# Designing a minibinder against a CobW C-terminal domain

This site poses a mixed chemical problem. An exposed strand offers backbone hydrogen bonds, while the side chains around it range from greasy methionine and tryptophan to charged glutamate and arginine. The target is a CobW C-terminal domain-containing protein from Rotaria, and the binder has 68 residues. All structures and outcomes here are computed, and none rests on a binding measurement.

Target sequence: MDIKYITLNSITIELVGEFDFDELDQLIIQILWNEQNTTQEIVRMKGVLCLRNEATYRILQAVGQMYEFISTNENHYDNLRNCFVVIGSNLNQDILIEQFRKCIK

Starting binder: VSRYPRFRYPLSFSEYSEDDEERREELLRILERDPEQRRGFEERMEEHGHEFSERWRELYEELRRRRQ

Co-folded model of the target and the binder:
Amino acid sequence: MDIKYITLNSITIELVGEFDFDELDQLIIQILWNEQNTTQEIVRMKGVLCLRNEATYRILQAVGQMYEFISTNENHYDNLRNCFVVIGSNLNQDILIEQFRKCIK
Amino acid sequence: VSRYPRFRYPLSFSEYSEDDEERREELLRILERDPEQRRGFEERMEEHGHEFSERWRELYEELRRRRQ
């Protein structure tokens, strides 16, 4: 049993553009399963994002390794601002922002 | 604060690439054959299920019905 005290912190990611869904989904799996073998551990994600070819926002919800994309009725009217919060330990904001930016099309 | 056990397979829903009903049946098959992943799913639903959409609760209830 790991008894160590773990301090959680949060970062807010804001990006402009539309996500490619398949690339985004692969990234979420990669970071939640820590496939790059880092000390980073993401516990939760929550936010509003724009997907390519969709006129309305989507909501991303993740807790542990359970996640979903939820449809909304909220039209973005080409306001392509994405905003979501990542909560976890040992987060590297610059790296996470760049990883998500690479999924923007 | 302890971390949840790691799942072996992704537990996710997306309306973009899959029919929710077909995805639900796939998830049921995974959870029925893997007791550790099923327990981890049940623990997360008890603690955080209210934060997710209704389709997760529907999955949880169907899993319970099949196990009775």

Each mutant is made from, and compared with, the best design so far. Substituted residues belong to the binder, and the partners they contact belong to the target.

## The surface around target Met66 and Glu68

The first mutant changes proline 10 to phenylalanine, methionine 45 to phenylalanine and tryptophan 56 to leucine. Pro10 grazes Ile29 and Trp33, Met45 grazes Met66, and Trp56 lies against Met66 and hydrogen-bonds to Glu68. The mutant ranks far worse, with no reliable binding mode. Leucine cannot donate that bond, although any of the substitutions could be responsible.

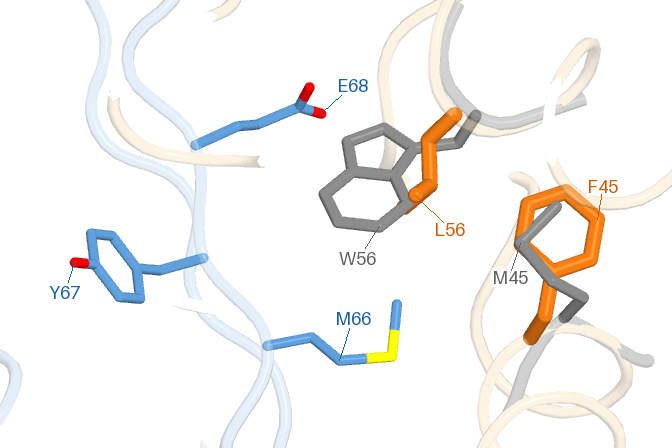
Tryptophan 56 to leucine and methionine 45 to phenylalanine near target Met66 and Glu68, with old side chains gray, new ones orange and target residues blue. Here and below, any dashes link polar atoms that lie close in one sampled model; the text counts only contacts that most of the models share.

Next come serine 14 to proline, glutamate 51 to aspartate and serine 53 to leucine. The original residues respectively touch Phe21, form a salt bridge with target Arg44 and hydrogen-bond to Glu68. Predicted binding diminishes sharply, and no dependable complex emerges. A shorter acid and a lost hydroxyl may both weaken the polar contacts.

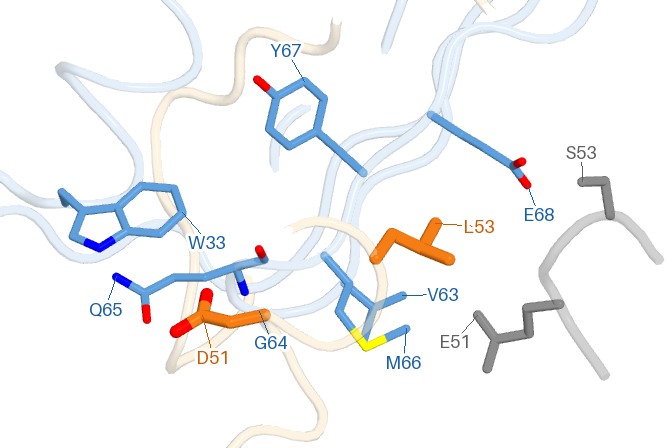
Serine 53 to leucine and glutamate 51 to aspartate, overlaid on the earlier pose with target Val63, Met66 and Glu68.

## The binder's N-terminal loop and strand

Phenylalanine 7 to leucine is paired with aspartate 19 to glutamate. Phe7 rests on Trp33, Gln65 and Met66, while Asp19 has no lasting partner. This mutant ranks better and becomes the best design so far. Leu7 keeps the backbone hydrogen bonds to Trp33 and Gln65 but packs only against Gln65, and Glu19 stays free. The ring seems dispensable, though the contacts do not explain the gain.

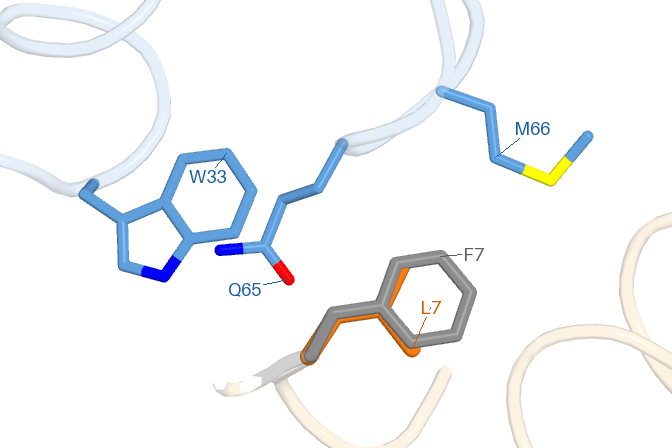
Phenylalanine 7 to leucine beside target Trp33, Gln65 and Met66.

With both substitutions retained, the next mutant changes leucine 11 to phenylalanine, serine 12 to glycine and arginine 44 to tyrosine. Leu11 and binder Arg44 contact Met66, Leu11 pairs with the Tyr67 backbone, and Ser12 touches the Tyr67 residue. The result ranks far worse. Its placement is too uncertain to reveal why.

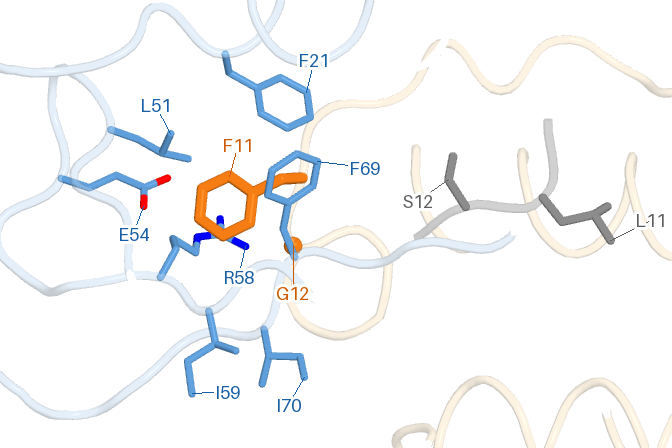
Leucine 11 to phenylalanine and serine 12 to glycine, overlaid on the earlier pose with target Phe21, Phe69 and Ile70.

Leucine 11 to phenylalanine and arginine 44 to tyrosine are then combined with arginine 8 to lysine, at a position that skims Trp33. The combination is predicted to diminish binding. Lys8 still only skims Trp33, Phe11 keeps the leucine's contacts, and Tyr44 adds Gly64 packing and a hydrogen bond to the Gln65 backbone. However, binder Arg55 loses Glu68 and Phe69, which may outweigh these additions.

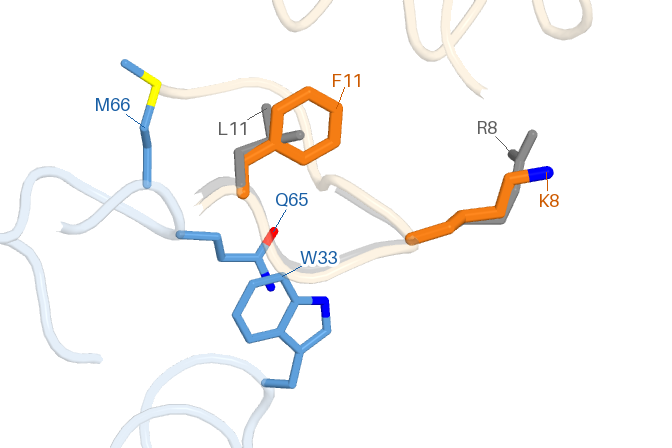
Leucine 11 to phenylalanine and arginine 8 to lysine near target Trp33, Gln65 and Met66.

Another mutant carries only leucine 11 to phenylalanine and serine 12 to glycine, where the binder strand meets Met66 and Tyr67. It ranks worse. Phe11 keeps its backbone pairing but leaves Met66, Gly12 hardly reaches Tyr67, and binder Arg55 again loses its partners. The shared phenylalanine may be unsettling the interface.

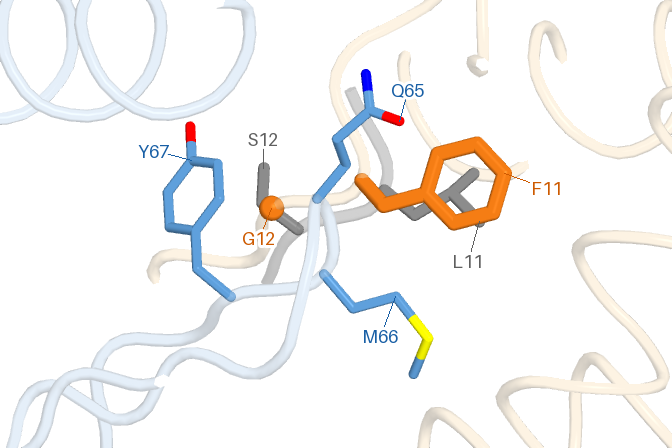
Leucine 11 to phenylalanine and serine 12 to glycine alongside target Gln65, Met66 and Tyr67.

Leucine 7 to phenylalanine, at the Gln65 contact, is tested with phenylalanine 13 to alanine, whose backbone pairs with Tyr67 and Phe69. Predicted binding falls steeply. The binder shifts, Phe7 only brushes Tyr67, and Ala13 loses the pairing. Because the starting design accommodates Phe7, alanine is the likelier cause, perhaps because the large ring helps hold the strand in place.

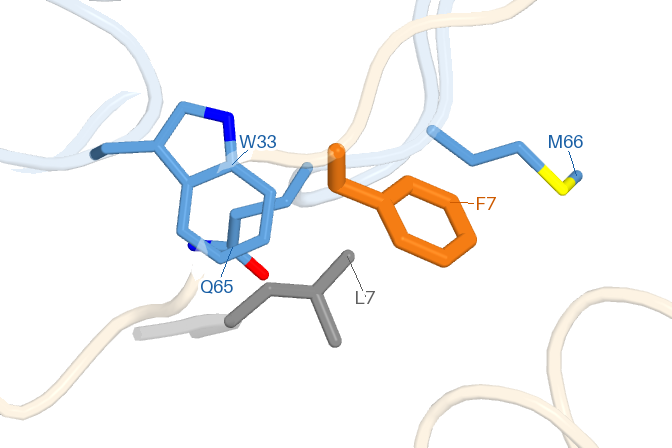
Leucine 7 to phenylalanine near target Trp33, Gln65 and Met66, with the old binder overlaid on the new pose.

## Contacts along and beside the target strand

Tyrosine 16 to isoleucine, arginine 44 to tyrosine and phenylalanine 52 to asparagine come together. Tyr16 hydrogen-bonds to Glu54, binder Arg44 touches Met66, and Phe52 covers Gln61, Val63, Met66 and Glu68. The mutant ranks worse. Tyr44 contacts Val63 and Met66, but Ile16 disengages and Asn52 makes only glancing contact. A small amide probably covers this largely nonpolar patch poorly.

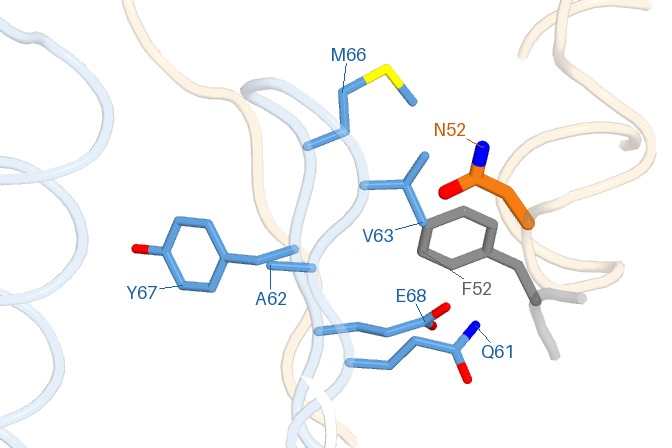
Phenylalanine 52 to asparagine near target Gln61, Val63, Met66 and Glu68.

Valine 1 to glycine accompanies phenylalanine 13 to proline. Val1 touches Ile6, and Phe13 pairs with the target strand. This mutant ranks far worse and has no credible placement. Proline lacks the backbone NH used in strand pairing, which offers a likely explanation.

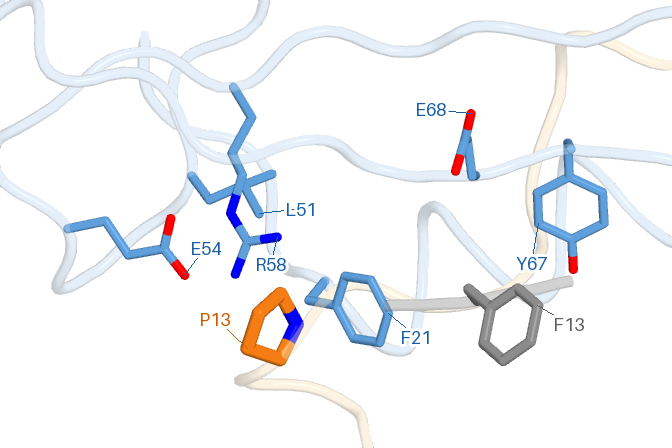
Phenylalanine 13 to proline, overlaid on the earlier pose with target Phe21, Tyr67 and Glu68.

Arginine 8 to lysine, serine 12 to glycine and arginine 44 to tyrosine are now combined. The old residues graze Trp33, touch Tyr67 and touch Met66, respectively. The set is predicted to boost binding greatly and becomes the best design so far.

Lys8 makes a backbone hydrogen bond to Trp33, and Gly12 scarcely meets Tyr67. Tyr44 lies over Gly64 and Met66 and hydrogen-bonds to the Gln65 backbone, while binder Tyr4 gains target Val43, Arg44 and Val63. Tyrosine plausibly suits this turn because it both covers the surface and satisfies an exposed backbone group, but no substitution can be credited alone. Each appeared earlier alongside Phe11, which strengthens the suspicion of that residue.

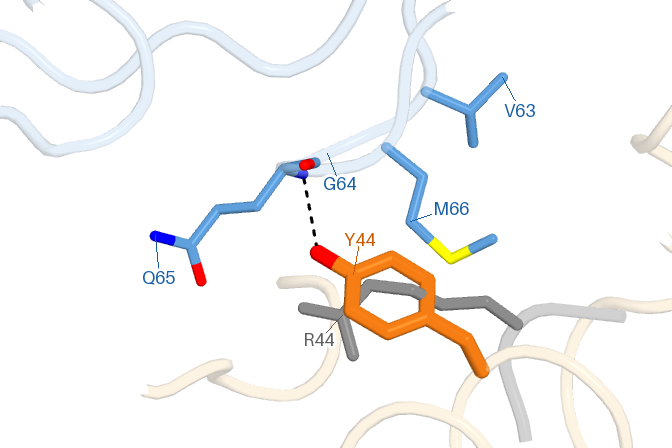
Arginine 44 to tyrosine beside target Val63, Gly64, Gln65 and Met66.

## Binder position 11 and the helices

On this new background, leucine 11 to phenylalanine joins leucine 27 to methionine and histidine 50 to glutamate. Leu11 now pairs with the backbones of Gln65 and Tyr67, and the other positions make no persistent target contact. The mutant ranks far worse. Phe11 retains only the Tyr67 pairing, Met27 and Glu50 stay unengaged, and binder Lys8 loses Trp33. The ring may displace the preceding loop.

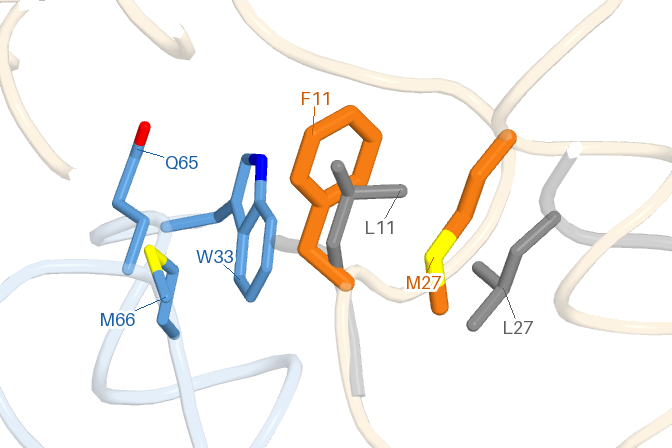
Leucine 11 to phenylalanine and leucine 27 to methionine, with target Trp33, Gln65 and Met66.

The following mutant again has leucine 11 to phenylalanine and histidine 50 to glutamate, this time with glutamate 21 to arginine. Of the old residues, only Leu11 steadily contacts the target. Predicted binding drops heavily, leaving no trustworthy pose. Phe11 remains suspect, though the charge changes could contribute.

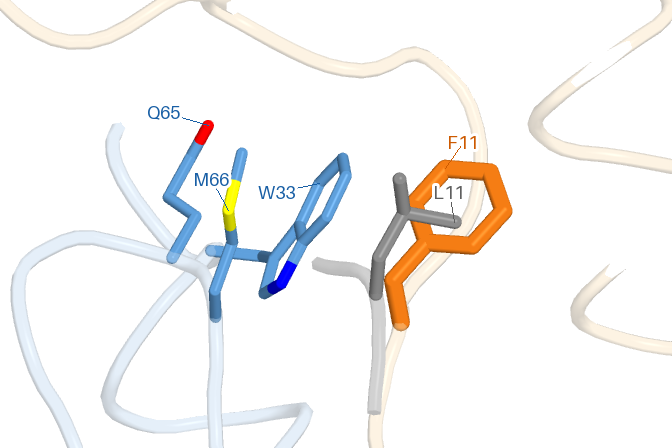
Leucine 11 to phenylalanine near target Trp33, Gln65 and Met66.

Leucine 11 to phenylalanine, at the strand pairing, is also tested with glycine 40 to alanine, which has no regular target partner. This pair ranks far worse. The pairing survives and Ala40 remains unengaged, but binder Tyr4 loses its bond to target Arg44, and binder Arg55 loses Glu68 and Phe69. Phe11 is never tested alone, yet its repeated failures suggest a poor fit.

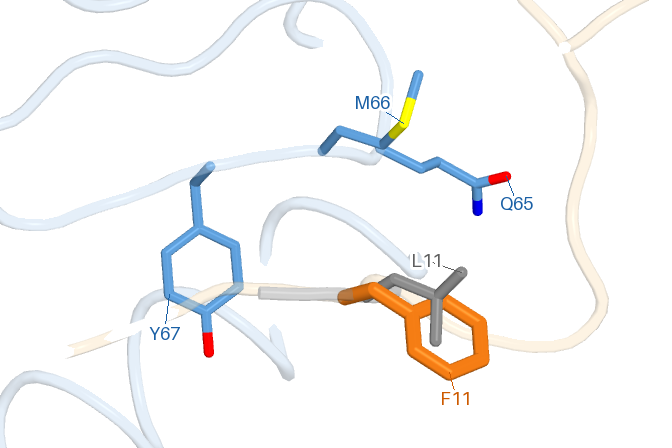
Leucine 11 to phenylalanine against target Gln65, Met66 and Tyr67.

## The target turn and its flanks

Lysine 8 to arginine, tyrosine 16 to histidine and tyrosine 44 to arginine alter separate regions. Lys8 bonds to Trp33, Tyr16 rests on Glu54 and Arg58, and Tyr44 covers the Gly64–Met66 turn. The mutant is predicted to diminish binding severely. The binder moves, and Arg8, His16 and Tyr4 lose target contacts. Binder Arg44 reaches Gln65 and Met66 but not Gly64, suggesting that a flexible chain substitutes poorly for the ring.

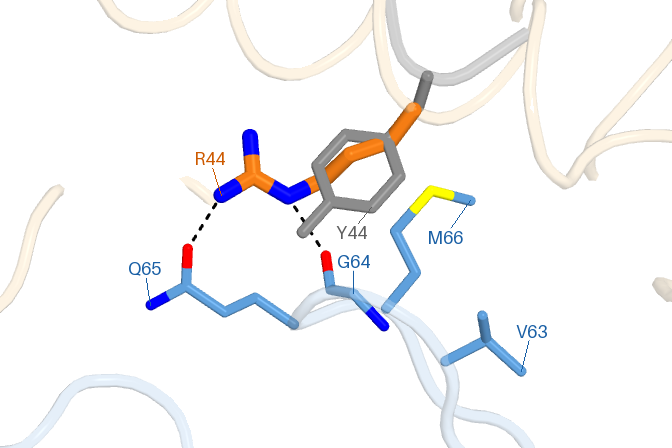
Tyrosine 44 to arginine beside target Val63, Gly64, Gln65 and Met66.

Lysine 8 to arginine and tyrosine 16 to histidine recur with glycine 12 to alanine, where glycine skims Tyr67. The design ranks far worse. Ala12 packs against Tyr67 and His16 keeps Glu54 and Arg58, but Arg8 loses the Trp33 bond and binder Pro10 leaves Leu32. A looser grip on the target helix may contribute, though these modest changes hardly explain the size of the drop.

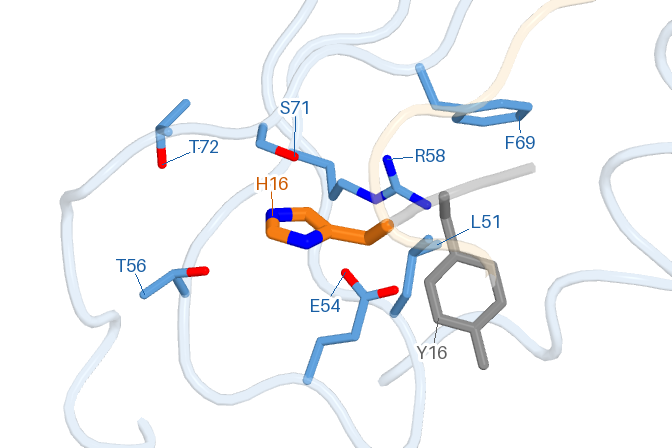
Tyrosine 16 to histidine near target Glu54 and Arg58.

Leucine 7 to methionine, tyrosine 16 to proline and tyrosine 44 to phenylalanine affect contacts with Gln65, with Glu54 and Arg58, and with the turn, respectively. Predicted binding diminishes markedly. Met7 adds Met66, whereas Pro16 merely brushes Arg58. Phe44 touches Val63 and Met66 but has no hydroxyl for the Gln65 backbone. The losses at either tyrosine position could account for the result.

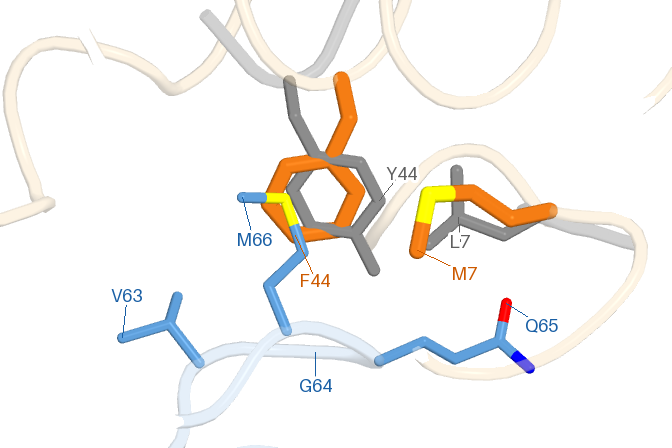
Tyrosine 44 to phenylalanine and leucine 7 to methionine near target Val63, Gly64, Gln65 and Met66.

Tyrosine 44 to phenylalanine, on the turn, next accompanies arginine 3 to glutamine and tyrosine 9 to valine. Arg3 forms a salt bridge with Glu41, and Tyr9 lies against Trp33. The mutant ranks far worse. The binder repositions, Gln3 and Tyr4 lose their partners, Val9 scarcely reaches Trp33, and Phe44 again lacks the Gln65 bond. Lost charge, aromatic packing and hydrogen bonding may all matter.

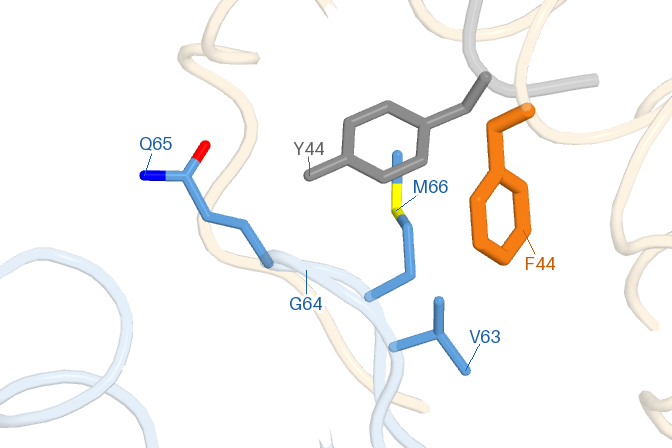
Tyrosine 44 to phenylalanine beside target Val63, Gly64, Gln65 and Met66.

Leucine 7 to glutamine, tyrosine 9 to tryptophan and arginine 55 to asparagine replace residues that contact Gln65, Trp33, and both Glu68 and Phe69, respectively. The combination ranks far worse, without a dependable binding mode. Neutral asparagine cannot preserve the Glu68 salt bridge, although the loop substitutions may share the blame.

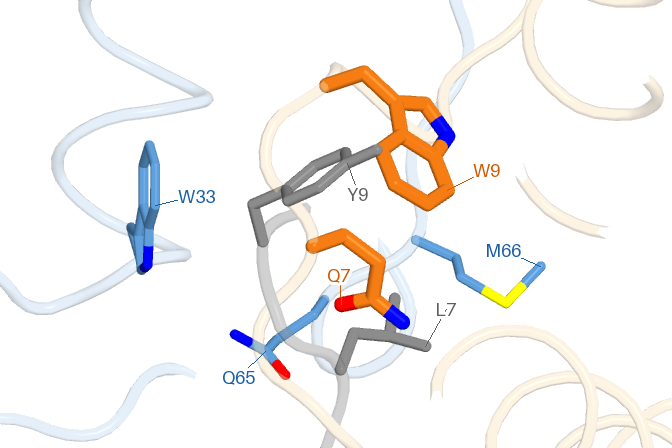
Leucine 7 to glutamine and tyrosine 9 to tryptophan, overlaid on the earlier pose with target Trp33, Gln65 and Met66.

## What the predictions favor

The best design overall carries Leu7, Lys8, Gly12, Glu19 and Tyr44. It ranks far better than the start, and its interface is predicted with confidence.

Final binder: VSRYPRLKYPLGFSEYSEEDEERREELLRILERDPEQRRGFEEYMEEHGHEFSERWRELYEELRRRRQ

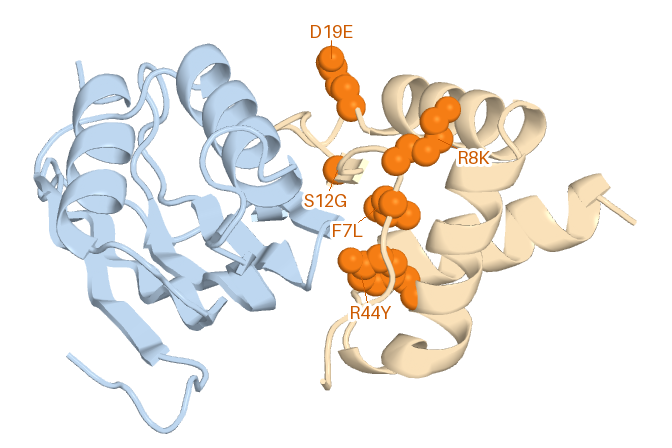
The final complex, with the target pale blue, the binder pale orange and side chains that differ from the start as orange spheres.

The predictions favor a binder strand that pairs with target Gln65, Tyr67 and Phe69, using leucine at binder position 11 and phenylalanine at 13. They favor aromatic cover for target Met66 from binder Phe41, Tyr44, Phe52 and Trp56, with Tyr44 also hydrogen-bonding to the target turn. Binder Lys8, Tyr9 and Pro10 hold the Trp33 region, Leu7 meets Gln65, and Tyr4 and Tyr16 secure the flanks. Complementary charges pair binder Arg3, Glu51 and Arg55 with target Glu41, Arg44 and Glu68, and binder Ser53 also hydrogen-bonds to Glu68.

They disfavor phenylalanine at binder position 11, alanine or proline at 13, replacement of Tyr16, and loss of the ring or hydroxyl at 44. Because every mutant combines substitutions, these preferences remain inferences.